Nanobody substitutions against a Chloroflexota DUF4440 protein

A lone arginine supplies the only positively charged side chain in this site on a DUF4440 domain-containing protein from Chloroflexota. It shares a helical surface with two leucines and a threonine, bordered by loops. Every structure and outcome here came from computer prediction, with no laboratory measurement.

Target sequence: MSEANKAVIHRWVKAINEGNADINEELFTPETDFHVPRGTASGREGRREWFLNRLTAFPDIHATIEEQIAAGNKVVSRITFRGTHNGPLGTISPTGKSVEWTIITIDQIENGRILERFGLPDRMNLYRQLGVVTDPTYR

Starting nanobody: QVQLVETGGGLVQPGGSLRLSCTASGFEPKTVLMTWYRQAPGKQRELVAVIDRSERNGNYTDSVRGRFTISRDNTKNMVYLQMNSLKPEDTAVYYCNVKSMASWGQGTQVTVSS

Here is the predicted structure of the unmutated complex.
Amino acid sequence: MSEANKAVIHRWVKAINEGNADINEELFTPETDFHVPRGTASGREGRREWFLNRLTAFPDIHATIEEQIAAGNKVVSRITFRGTHNGPLGTISPTGKSVEWTIITIDQIENGRILERFGLPDRMNLYRQLGVVTDPTYR
Amino acid sequence: QVQLVETGGGLVQPGGSLRLSCTASGFEPKTVLMTWYRQAPGKQRELVAVIDRSERNGNYTDSVRGRFTISRDNTKNMVYLQMNSLKPEDTAVYYCNVKSMASWGQGTQVTVSS
């Protein structure tokens, strides 16, 4: 049970590393809920759009699962992304910088599919590396 | 051994159109992510467009959105870039590539000039 649920997240990460957006049809449903800092969750289609946007901003993106904790039907994953900012990222024009940032996800999994995800990306660290913000607590 | 061959470049006037083609070989026929890049003289190579294996939707850098259309034909292992309303700023060598960042091909020259 818990190992099978962890494997779902490994398949998602593998698809990121392969640039395979079709994985979103396999792992998410049209009704999957996404809870991320201010962004409209829109099930499978919204996850596909996110996937394409990340591959556009970082065509060489690579994800590594650093650790996972599984309990019941939930999996918590700490994932490191690496990439070179060679495409647009929202309103941020390509900077050419190599970046590394972490995301923590909490996924509710049933029958091999992700029904709900809470995601917490370390956006401050990403944007600081891109040179578009400064840490307000840093002097 | 991955091979990428770009064709379809040429000289066009501003406002004109070109269609670039990319033939990909040496890896699985249904490649996952295909990309177009361009490099203008004295500039770094920049991403132009991406398309996933679904053939449905691509994504673009802002300077070409609405003017360029990426498409692919998985039965022929071909990727295309339809370039409309061309501007002098689009002058560059255009390259296709894959997610794995295979070796670059020779590219195809697009020159937009009066």
């Amino acid at each position: 049970m818990s190992e099978a649920n962890k494997a779902v997240i490994h398949r998602w990460v593998k698809a990121i590393n392969e640039g395979n957006a079709d994985i979103n049809e396999e792992l998410f449903t049209p009704e999957t809920d996404f809870h991320v800092p201010r962004g409209t969750a829109s099930g499978r289609e919204g996850r596909r759009e996110w996937f394409l946007n990340r591959l556009t901003a970082f065509p060489d993106i690579h994800a590594t699962i650093e650790e996972q904790i599984a309990a019941g039907n939930k999996v918590v994953s700490r994932i490191t992304f690496r990439g070179t900012h060679n495409g647009p990222l929202g309103t941020i024009s390509p900077t050419g910088k190599s970046v590394e940032w972490t995301i923590i996800t909490i996924d509710q999994i049933e029958n091999g599919r992700i029904l709900e995800r809470f995601g917490l990306p370390d956006r401050m660290n990403l944007y600081r590396q891109l040179g578009v913000v400064t840490d307000p607590t840093y002097r | 051994q991955v091979q990428l061959v770009e064709t379809g470049g040429g000289l066009v006037q501003p406002g004109g159109s070109l269609r670039l083609s990319c033939t990909a070989s040496g890896f699985e026929p249904k490649t996952v992510l295909m990309t177009w890049y361009r490099q203008a003289p004295g500039k770094q190579r920049e991403l132009v467009a991406v398309i996933d294996r679904s053939e449905r939707n691509g994504n673009y850098t802002d300077s070409v959105r609405g003017r360029f259309t990426i498409s692919r034909d998985n039965t022929k292992n071909m990727v295309y870039l339809q370039m409309n309303s061309l501007k002098p700023e689009d002058t560059a060598v255009y390259y296709c590539n894959v997610k794995s960042m295979a070796s670059w091909g020779q590219g195809t020259q697009v020159t937009v000039s009066s």

Numbering runs sequentially along each chain, without an antibody scheme. Initially, the binder's CDR2 met target A21, N53 and T56, its framework L47 lay against target P59 and G87, and its K99 in CDR3 hydrogen-bonded to the backbone of target I61. Each variant was compared with the incumbent, the best design so far. Substitutions always refer to the binder.

With V32P + D52E + S54T + N57E, the incumbent remained by far the better predicted binder. V32 in CDR1 had rested against target E18, and D52 in CDR2 against target A21, near the like charge of target D22. The variant could not be placed reliably, so no new contacts explained the result.

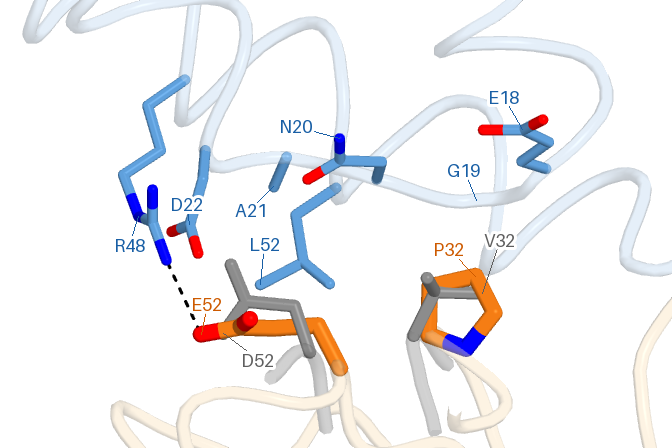
D52E and V32P near target E18, A21 and D22, with old side chains gray, new ones orange and target residues blue. Dashes in these pictures mark polar contacts in a single prediction; a bond that most other predictions lack is treated as absent in the text.

L33A + R53G + N57D improved predicted binding and became the incumbent. L33 had leaned on target L55, whereas A33 formed a backbone hydrogen bond with target G19. G53 lost the arginine's faint contact with target N20. The backbone of D57 hydrogen-bonded to target R48, which also gained a salt bridge from binder D52 and a hydrogen bond from binder S54. Smaller side chains may have let the loops settle closer, though no substitution was tested alone.

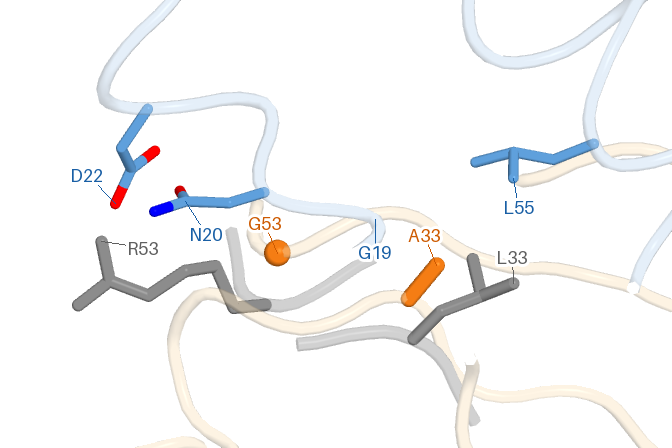
L33A and R53G near target G19, N20 and L55.

Under V50P + N59D, predicted binding went down sharply. In CDR2, V50 had touched target L55 and T56, while N59 hydrogen-bonded to that threonine. No dependable pose emerged. Proline removes a backbone hydrogen-bond donor and aspartate a side-chain donor, so either could have mattered.

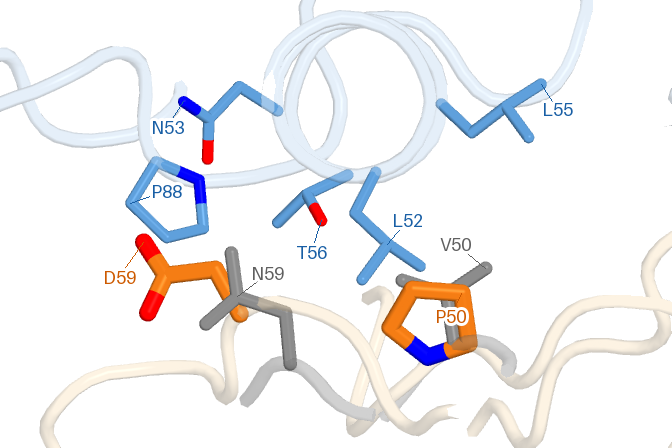
N59D and V50P laid onto the earlier pose, near target L55 and T56.

V50F + K99T seemed to hurt modelled binding badly, leaving the pose uncertain. K99 had hydrogen-bonded to the backbones of target N17 and I61, a reach that threonine probably could not match. Phenylalanine also added bulk at the snug valine position.

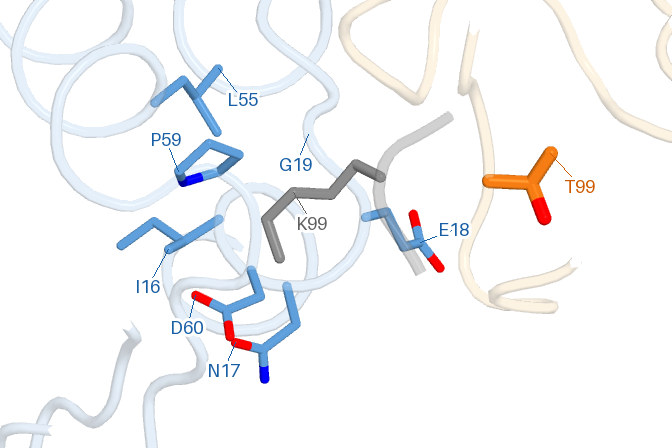
K99T laid onto the earlier pose, near target N17, L55 and P59.

Against V50L + D52Y + S54A + D57E, the incumbent was predicted to bind much better. The variant removed both the D52 salt bridge and the S54 hydrogen bond to target R48, while enlarging V50. With no trustworthy placement, these effects could not be separated.

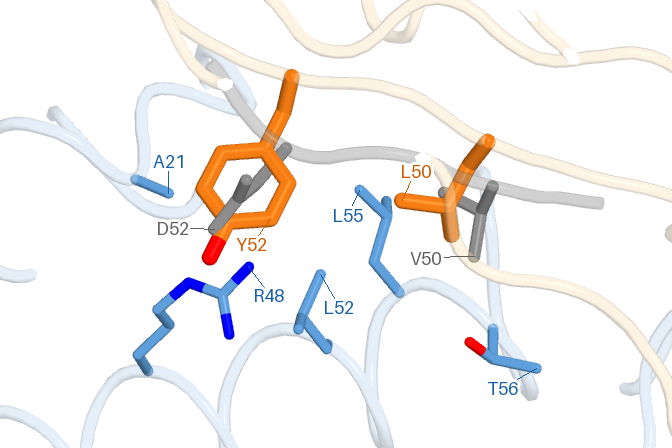
D52Y and V50L near target A21, R48, L52 and T56.

T31S + I51M + S54N + S100G made predicted binding deteriorate greatly, and no reliable complex formed. Binder S54 had hydrogen-bonded to target R48, but the other replaced residues only grazed the target. The contacts did little to explain so large a loss.

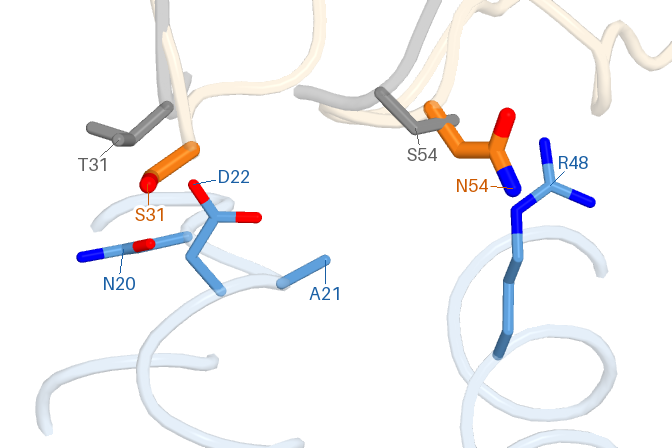
T31S and S54N laid onto the earlier pose, near target N20, D22 and R48.

With V50S + S54E + R56H + N59T, predicted binding fell steeply. Binder R56 had formed a salt bridge with target E45, which a mostly neutral histidine would be unlikely to keep. Both V50 and N59, the partners of target T56, were altered too. The new arrangement remained unresolved.

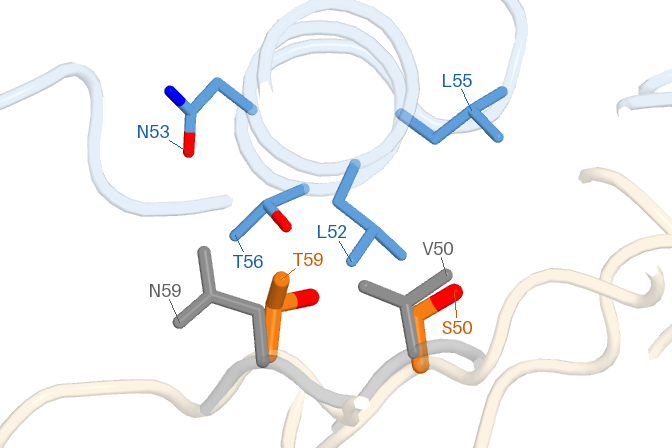
V50S and N59T laid onto the earlier pose, near target L55 and T56.

D52L + G58T appeared to help modelled binding and was carried forward. Binder L52 gave up the aspartate's salt bridge but lay against target A21, R48 and L52, while binder D57 took over the pairing with R48. T58 only brushed target L52. Binder S54 and R56 lost their interactions, and binder L47 gained a backbone hydrogen bond with target N86. Leucine plausibly suited this largely nonpolar patch, with the charge handled by another residue.

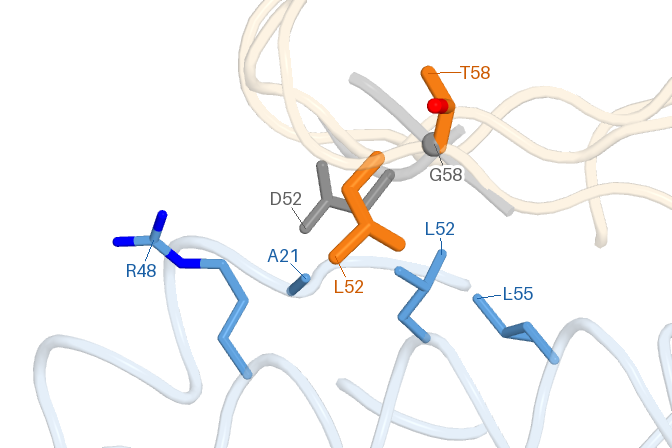
D52L and G58T near target A21, R48 and L52.

After T31R + V32Y + A33Y + V50Y, the incumbent was still much the stronger predicted binder. A33 had lain backbone to backbone with target G19, and V50 against target T56. Larger side chains may have crowded these close approaches, but there was no credible pose to confirm it.

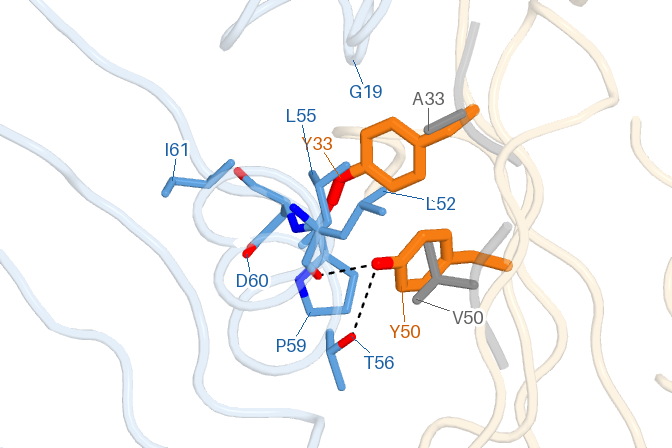
A33Y and V50Y near target G19, L55 and T56.

K30L + V50L + D57R + K99Y weakened predicted binding severely and gave no settled pose. Replacing D57 put a positive charge where an acid had paired with target R48, and tyrosine lacked the amino group that K99 had offered to the target backbone. Either was a plausible cause, as was changing V50.

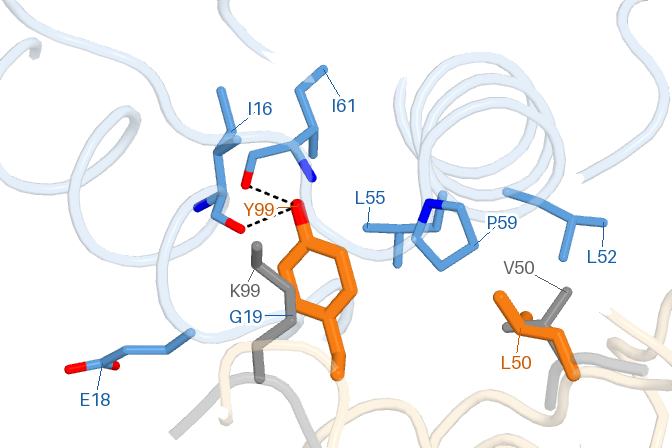
K99Y and V50L near target E18, L55 and I61.

Given T35S + L52F + R56Y + D57N, predicted binding dropped a long way, and the pose shifted. Binder F52 touched target L52 and L55 but lost the leucine's contact with target A21 and R48. Binder N57 traded the salt bridge for hydrogen bonds to target D22 and R48, while S35 and Y56 made no lasting contact. Framework Y37 left target P59. The ring's bulk or the missing charge may have unseated the binder.

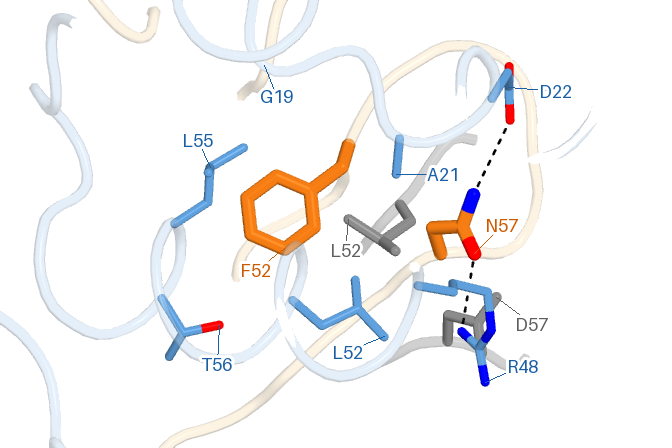
L52F and D57N near target A21, D22, R48 and L55.

T31K + T58D seemed neutral for modelled binding, so the incumbent stayed. T31 had rested on target D22, whereas K31 only skimmed that loop region and formed no salt bridge. D58 brushed target L52 just as threonine had. Both positions appeared peripheral.

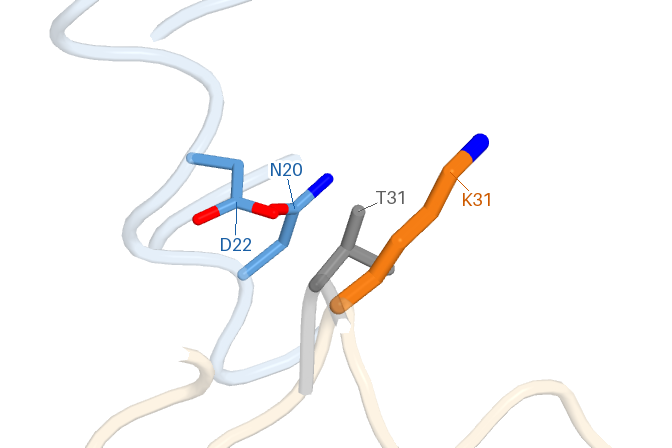
T31K near target N20 and D22.

Faced with V50D + T58S, the incumbent kept a wide lead in predicted binding. The variant could not be positioned reliably. Since position 58 had already accepted glycine, threonine and aspartate, suspicion fell on the charge replacing valine's nonpolar contact with target T56.

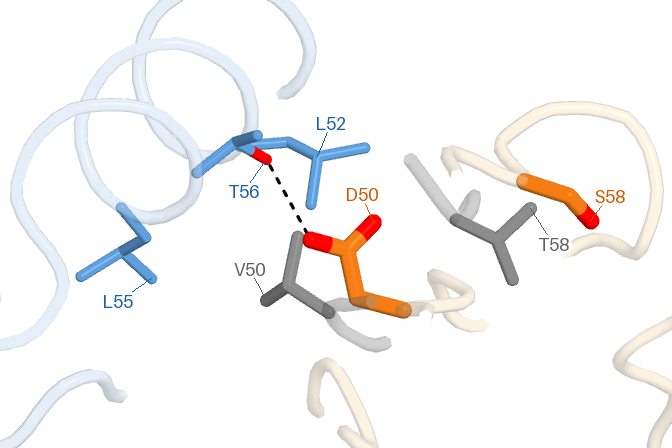
V50D and T58S near target L52, L55 and T56.

V32R + S54G + E55T + A102D improved predicted binding greatly and became the incumbent. Binder T55 settled against target A21, where glutamate had made no steady contact. R32 and G54 touched the target only lightly, and D102 stayed clear. Binder A33 moved its backbone hydrogen bond from target G19 to E18, and binder Y37 reached target N86. Less negative charge in CDR2 near target D22 may have helped, but the gain belonged to the whole set.

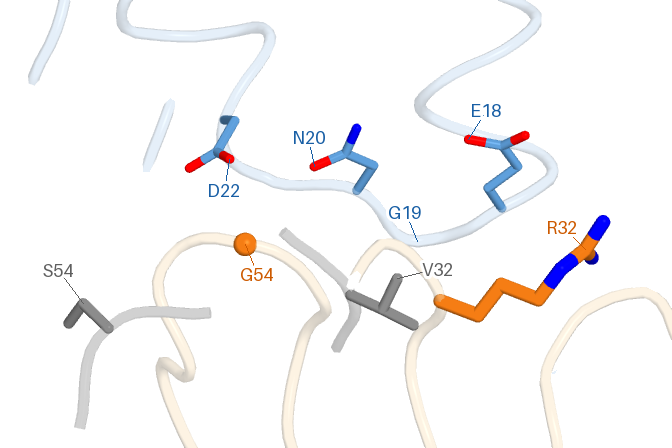
V32R and S54G near target E18, G19, N20 and D22.

With V50A + G53Y + T55Y + N59D, predicted binding went down heavily, and no convincing pose remained. Binder G53 had made backbone hydrogen bonds with target G19 and A21, an approach that tyrosine could have obstructed. The residues contacting target T56, V50 and N59, changed as well.

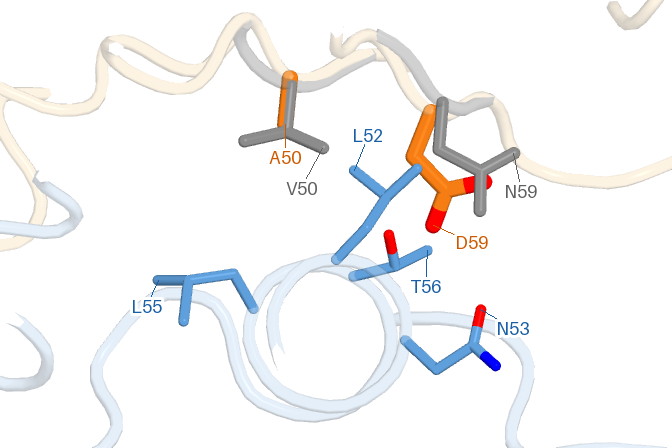
N59D and V50A laid onto the earlier pose, near target L52 and T56.

The best design overall carried V32R + L33A + D52L + R53G + S54G + E55T + N57D + G58T + A102D. It was predicted to bind far better than the start, with a confidently modelled interface.

Final nanobody: QVQLVETGGGLVQPGGSLRLSCTASGFEPKTRAMTWYRQAPGKQRELVAVILGGTRDTNYTDSVRGRFTISRDNTKNMVYLQMNSLKPEDTAVYYCNVKSMDSWGQGTQVTVSS

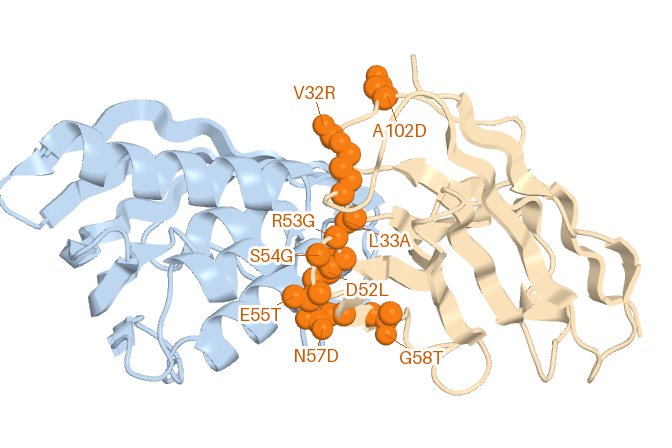
The final complex, with the target pale blue, the binder pale orange and side chains differing from the start as orange spheres.

The predictions favor a binder with leucine at 52 against target A21, F51, L52 and L55, and aspartate at 57 opposite target R48. They favor small residues at binder positions 33, 53 and 54, with the backbones of 33 and 53 bonding to the target's E18 to A21 stretch, and threonine at 55 beside target A21. Binder V50 and N59 hold target T56, the long K99 reaches the backbones of target N17 and I61, and framework Y37 and L47 cover target P59 and N86.

They weigh against aromatic bulk at binder positions 33, 52 and 53, removing the acid at 57, and replacing N59 or K99. Every variant that changed V50 fared far worse in prediction, whether the replacement was larger, smaller or polar. Because substitutions always came in groups, each of these preferences remains an inference.